Client: How does a binder cover a helical surface where greasy side chains lie among charged ones? Burying the first sheds water favorably, but burying the second without partners is costly. My target is a fungal N-terminal domain-containing protein from Penicillium, possibly just one domain of it.

The target sequence: MATLSELLQSCLTQFTSLISSTLCEHTDQIALQDWKDELGRLHVWAANIGAHQTSLSSLDYRLKDASHIKSQIVRLLERVRELLTDLAEVIDEEEDDSSQENAFEGLEDILEDGHQQ

My starting minibinder, with three helices: RRRRRRRDAEAEREARLALRAFRRFKRRAERRFRRPPTNPAERRRQRIERKLFYAVLGLYLLWLLVFGAEAGDDDAQRELERMVDELLREARR

Modelled complex:
Amino acid sequence: MATLSELLQSCLTQFTSLISSTLCEHTDQIALQDWKDELGRLHVWAANIGAHQTSLSSLDYRLKDASHIKSQIVRLLERVRELLTDLAEVIDEEEDDSSQENAFEGLEDILEDGHQQ
Amino acid sequence: RRRRRRRDAEAEREARLALRAFRRFKRRAERRFRRPPTNPAERRRQRIERKLFYAVLGLYLLWLLVFGAEAGDDDAQRELERMVDELLREARR
């Protein structure tokens, strides 16, 4: 059974992976730095709520008497994870298409420029 | 709610800091998305960044929910729950 801390760390790990390895090719450097800054703030924030410690007890302990809030946080984290997973799949598909398109676009650029210009 | 501990005061301070950070992040993102895209590559980039924006927004709301619950402010909690419902609705688009 996944805890709130495990869900949160999964989201942050996926977010870090996207920013550090794949997103940098799909956005400019100024925007990338903004996202890195936000990720850093989120990591400090997660440490403040105990998400990095013994994950099963710290966040669940904070919310032990607030099951309604815990339920909302689970829904929210699951939605965030879906967004990040969807984004990672879109980026992977675009990279594959871009590689294939680059090969074909090299041919098409030559032909299109000759025809349209 | 009747417990006047250091924890309650710290939670209220953290909630205020989170709300300030959330509002700053939202304003920056709104300025970034105000430009209409002019080509397909920029449109794709804005789609990617918009999904990231909603993901980060969700994490900020999580922070506010956690510290709001510890602070015991029912009005603020109701407002946060409304914002969570909006985020979940928009994400289904």

Consultant: We can judge each mutant against the template, meaning the best design so far. All structures and binding outcomes here are computed, not measured.

Client: What does R28I+Y60S+E70F do to the binder?

Consultant: It is predicted to impair binding. Target E38 loses both a salt bridge from binder R28 and a hydrogen bond from Y60, while the small serine hardly reaches target L42. Binder F70 lies against target L59 and R62 but gives up the salt bridge to R62. Lost polar partners are a plausible cause, though no replacement is isolated.

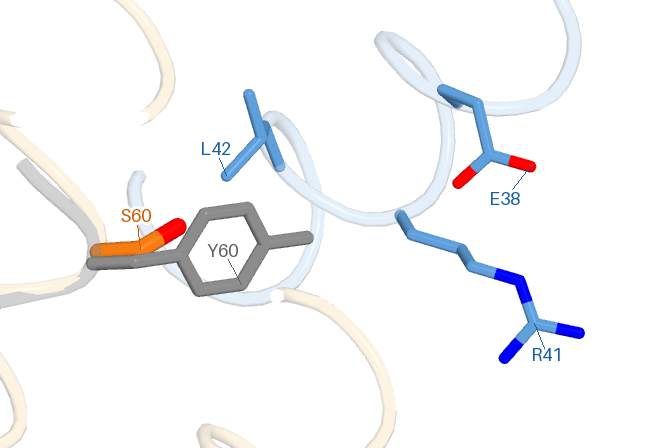
Y60S near target E38, R41 and L42, with the old side chain gray, the new one orange and target residues blue. Here and below, any dashes link polar atoms that lie close in one sampled model; the text goes by what most predictions agree on, which may be fewer bonds.

Client: And R44L+E49L+A55P+A91V?

Consultant: That comes out far behind in the prediction, with no reliable bound arrangement. In the template, binder R44 pairs with target E94 and E49 hydrogen-bonds to target T27; leucine can do neither. Proline may also disrupt the second helix where A55 meets target L84.

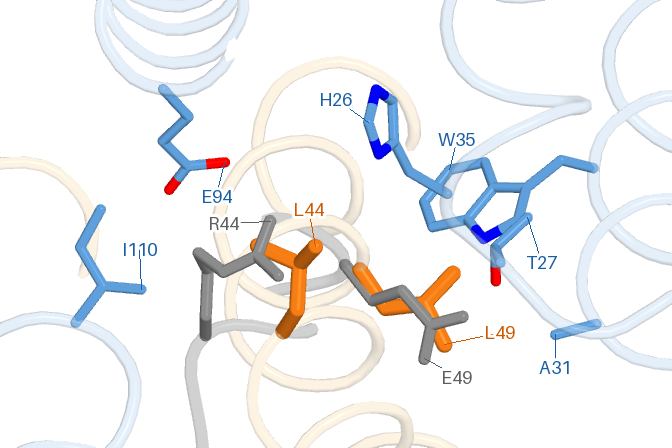
R44L+E49L with target T27, W35 and E94.

Client: What about R44L+L52D+W63R+D85E?

Consultant: It is predicted to impair binding severely, and the model cannot place it with confidence. Binder L52 normally nestles among target F15, L23, W35 and L87, and W63 rests against target W45 and I49. I suspect the cost of putting charges into those greasy surroundings.

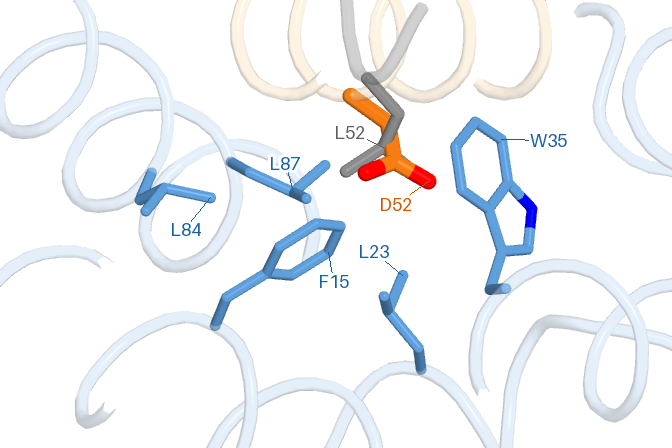
L52D among target F15, L23, W35 and L87.

Client: Suppose we reverse a charge with R44E.

Consultant: Predicted binding is about unchanged. A salt bridge to target E94 becomes a close approach of like charges, so that pairing seems to matter little, perhaps because water screens it.

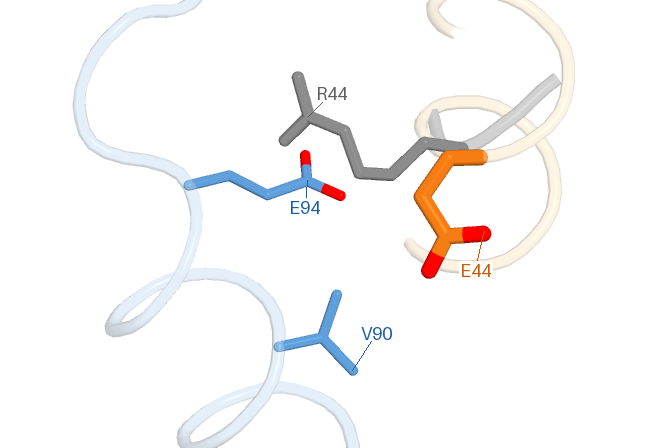
R44E near target V90 and E94, with the old binder laid onto the new pose.

Client: How does L59F fare?

Consultant: It is predicted to improve binding and becomes the template. Leucine in the binder's second helix touches target L42 and V80. Phenylalanine keeps those and also reaches target L8, C11, L12 and F15, suggesting that the ring fills hydrophobic space that leucine leaves empty.

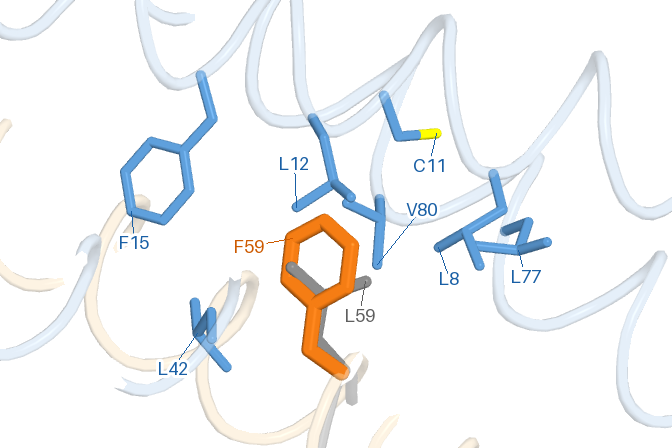
L59F among target L8, C11, L12, F15, L42 and V80.

Client: What happens with R32H?

Consultant: The prediction stays about level, so we keep the template. Arginine in the binder's first helix forms a salt bridge with target D34, whereas histidine finds no lasting contact. That bridge appears dispensable.

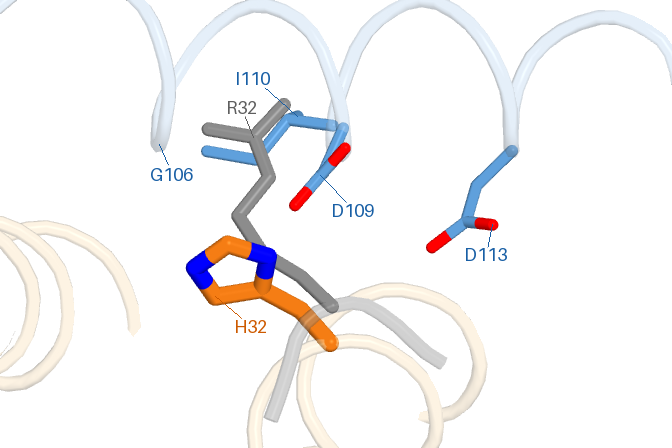
R32H with target D109, I110 and D113, the old binder laid onto the new pose.

Client: And A91S?

Consultant: This mutant comes out ahead in the prediction and is carried forward. Near the end of the third helix, alanine already has a backbone hydrogen bond to target R79 and touches target L83. Serine retains both, and its hydroxyl adds a hydrogen bond to R79, the likely source of the gain.

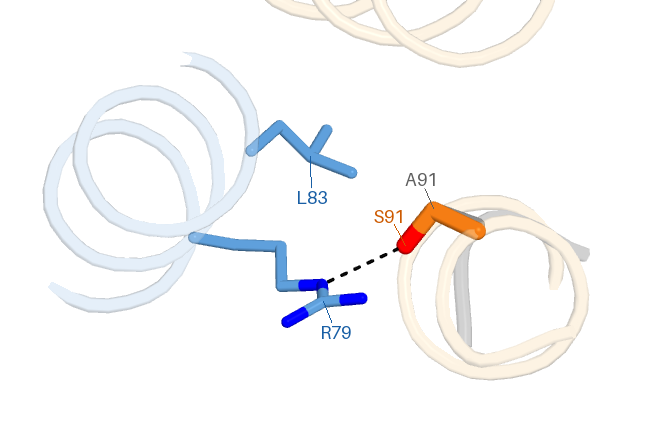
A91S beside target R79 and L83.

Client: What of E49D+V66F+L88V+S91L?

Consultant: It falls far behind in the prediction. Binder L91 lacks serine's hydrogen bonds to target R79, the shorter D49 loses the one to target T27, and V88 no longer reaches target R75. Binder F66 extends from target L59 to I49, R62 and L63, but a wider reach does not rescue the combination.

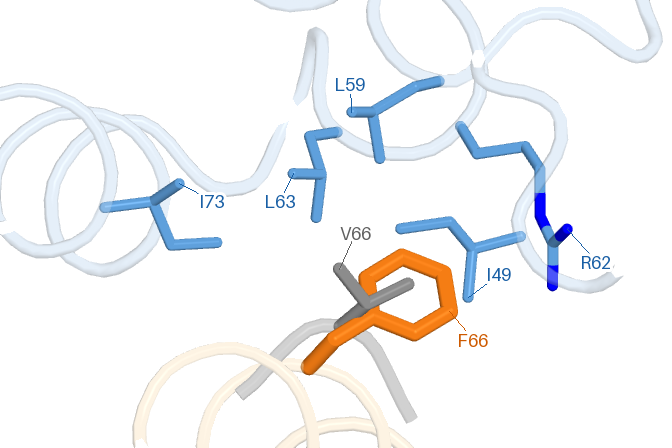
V66F among target I49, L59, R62 and L63.

Client: How about R16Q+F53D+Y60K?

Consultant: Together they are predicted to improve binding, giving a new template. Binder F53 only grazes target W35, whereas aspartate sits against it and accepts a hydrogen bond, presumably from the indole NH. Binder K60 turns tyrosine's hydrogen bond with target E38 into a salt bridge. Position 16 makes no steady contact either way. Better polar pairing may explain the gain, but the credit cannot be divided.

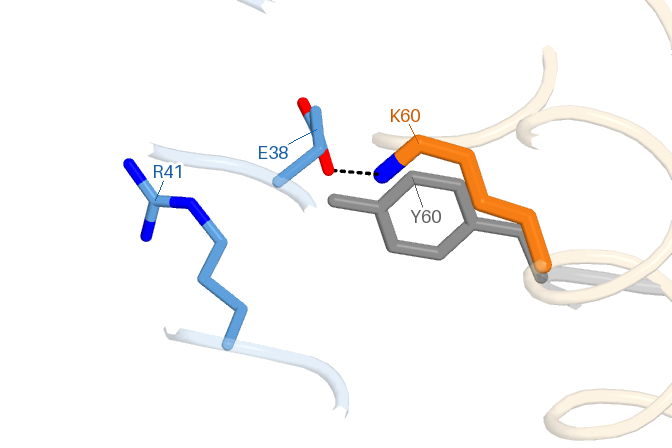
Y60K near target E38 and R41.

Client: Does V84A change anything?

Consultant: Predicted binding hardly moves, and the template stands. Valine in the third helix brushes target Q72 and R75, while alanine settles against target L76. The extra bulk seems unnecessary.

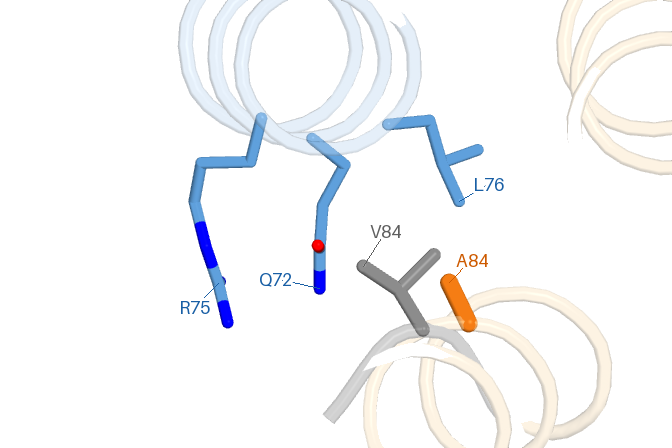
V84A beside target Q72, R75 and L76.

Client: What if we remove a side chain with L52G?

Consultant: It comes out roughly even in the prediction and is not adopted. Leucine's contacts with target F15, L23, W35 and L87 mostly vanish, while binder R32 and E49 gain contacts around target A31 and D34. Those might compensate, but the contacts do not fully explain the tolerance.

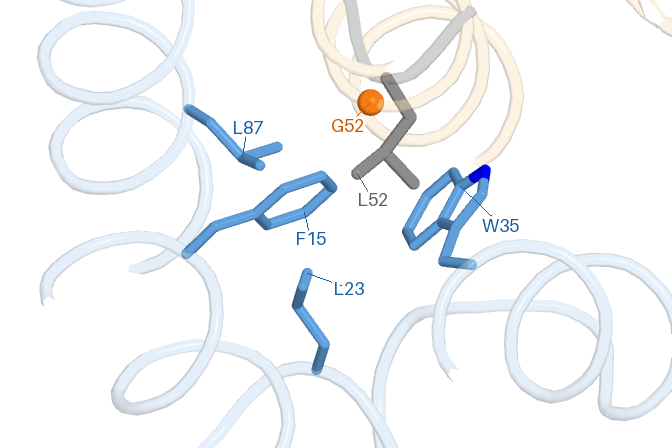
L52G among target F15, L23, W35 and L87.

Client: And R45Q+K51I+E81A?

Consultant: No real change in binding is predicted, so the template stays. Binder Q45 gains hydrogen bonds to target T27 and the H26 backbone, while A81 loses glutamate's bond to target H68, possibly an even trade. Binder I51 touches target L83, D86 and L87 just as lysine does, suggesting that lysine's carbon chain provides the contact.

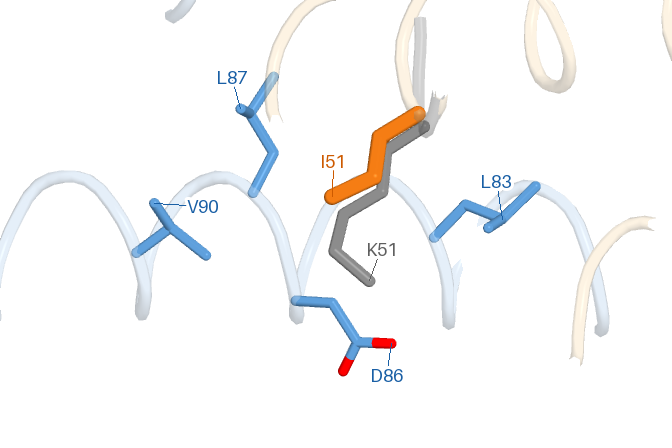
K51I beside target L83, D86 and L87.

Client: What does F25L+R28P+R44Q+F67H give?

Consultant: It is predicted to impair binding. Binder F25 had touched target E38 and R28 had paired with target D34; their replacements hold neither, and proline may distort the first helix. Binder H67 loses a faint touch on target W45. Binder Q44 trades the E94 salt bridge for a hydrogen bond to the target's V90 backbone. Since position 44 tolerated charge reversal, I suspect the first helix more.

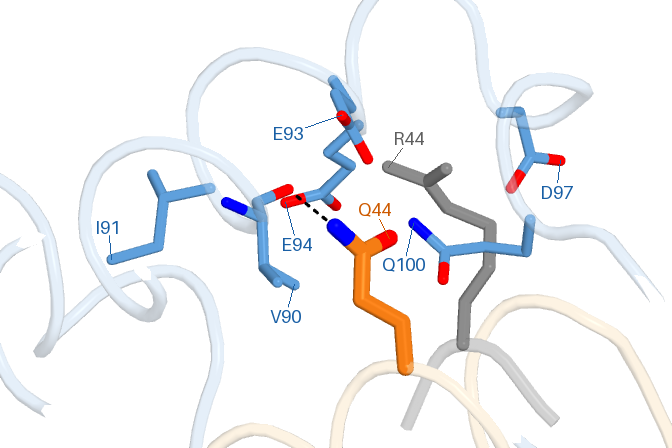
R44Q near target V90 and E94, with the old binder laid onto the new pose.

Client: How does A55M do?

Consultant: It about ties with the template in the prediction and is not kept. Methionine extends alanine's contact with target L84 to F15, V80 and L83, while binder S91 loses its touch on L83. There is room here, but filling it brings no clear gain by itself.

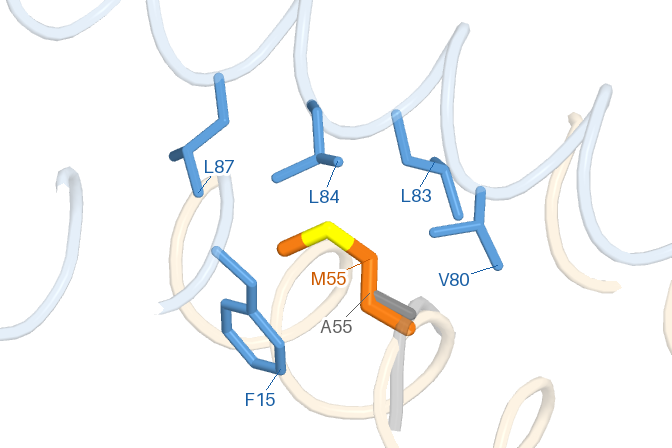
A55M among target F15, V80, L83 and L84.

Client: And P40R+A55M+V56M+W63I?

Consultant: That comes out ahead in the prediction and becomes the template. Binder R40 forms salt bridges with target D97 and E101, where proline had no steady contact. Binder M55 again spreads across target F15, V80, L83 and L84. Binder M56 adds target W35 to valine's contacts with F15 and E38, and I63 reaches target I49 as well as W45. As A55M alone was neutral, the gain probably involves the other replacements, singly or in combination.

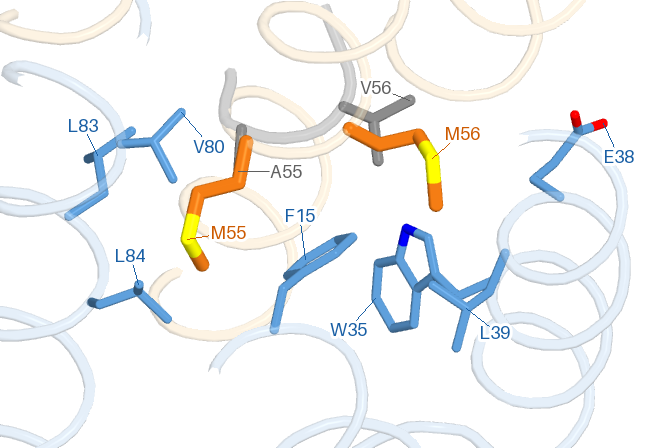
A55M+V56M with target F15, W35, E38, V80, L83 and L84.

Client: What about A11E+L62V+E81S?

Consultant: Predicted binding is much the same, and we keep the template. Binder V62 exchanges target L8 for L76 while staying against I73 and L77. Binder S81 hydrogen-bonds to target Q72, which glutamate simply touched, and position 11 remains without a steady contact. These look like equivalent ways of covering the surface.

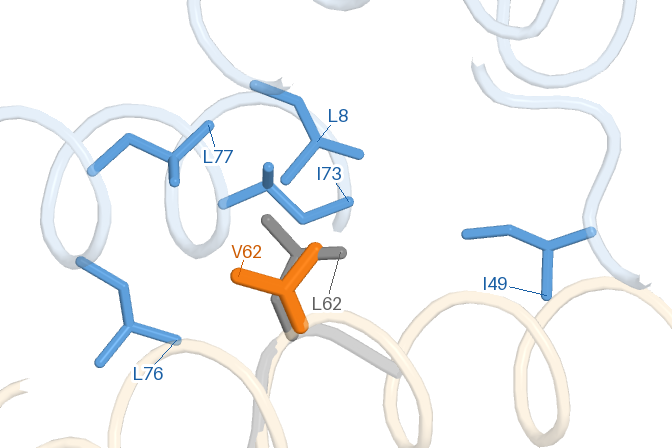
L62V among target L8, I73, L76 and L77.

Client: Which design is best overall?

Consultant: The template carrying R16Q+P40R+F53D+A55M+V56M+L59F+Y60K+W63I+A91S. It comes out far ahead of the start in the prediction, with a confidently modelled interface.

Its sequence: RRRRRRRDAEAEREAQLALRAFRRFKRRAERRFRRPPTNRAERRRQRIERKLDYMMLGFKLLILLVFGAEAGDDDAQRELERMVDELLRESRR

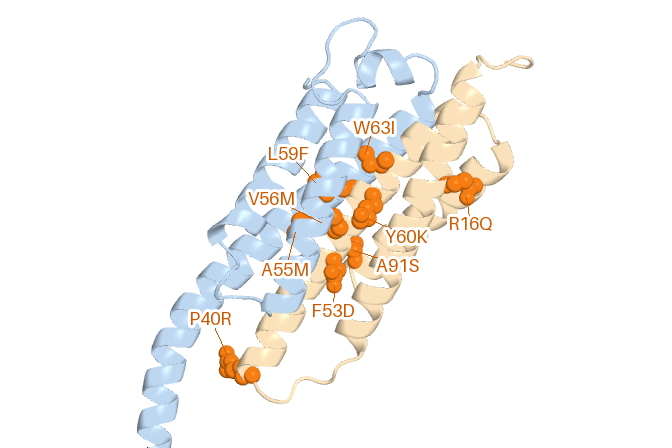
The whole final complex, with the target pale blue, the binder pale orange and side chains that differ from the start as orange spheres.

Client: So what does this target want from a binder?

Consultant: The predictions favor a second helix that lays hydrophobic side chains along the target's greasy surface. The clearest case is phenylalanine at binder 59, reaching target L8, C11, L12, F15, L42 and V80. Around it sit methionines at 55 and 56 and aliphatic residues at 62 and 63, though these have no individually demonstrated benefit.

They also favor matched polar partners. Serine at binder 91, bonding to target R79, helps on its own. Aspartate at 53 for target W35, lysine at 60 for target E38, and arginine at 40 for target D97 and E101 are supported only in combinations. Binder positions 32, 44 and 84 look permissive, and 52 tolerates glycine.

Mutants that fall behind suggest avoiding prolines within helices, charges at binder 52 and 63, a bulky hydrophobe at 91, and stripping target E38 of its partners. Each warning comes from several replacements made together, so it remains an inference from the predictions.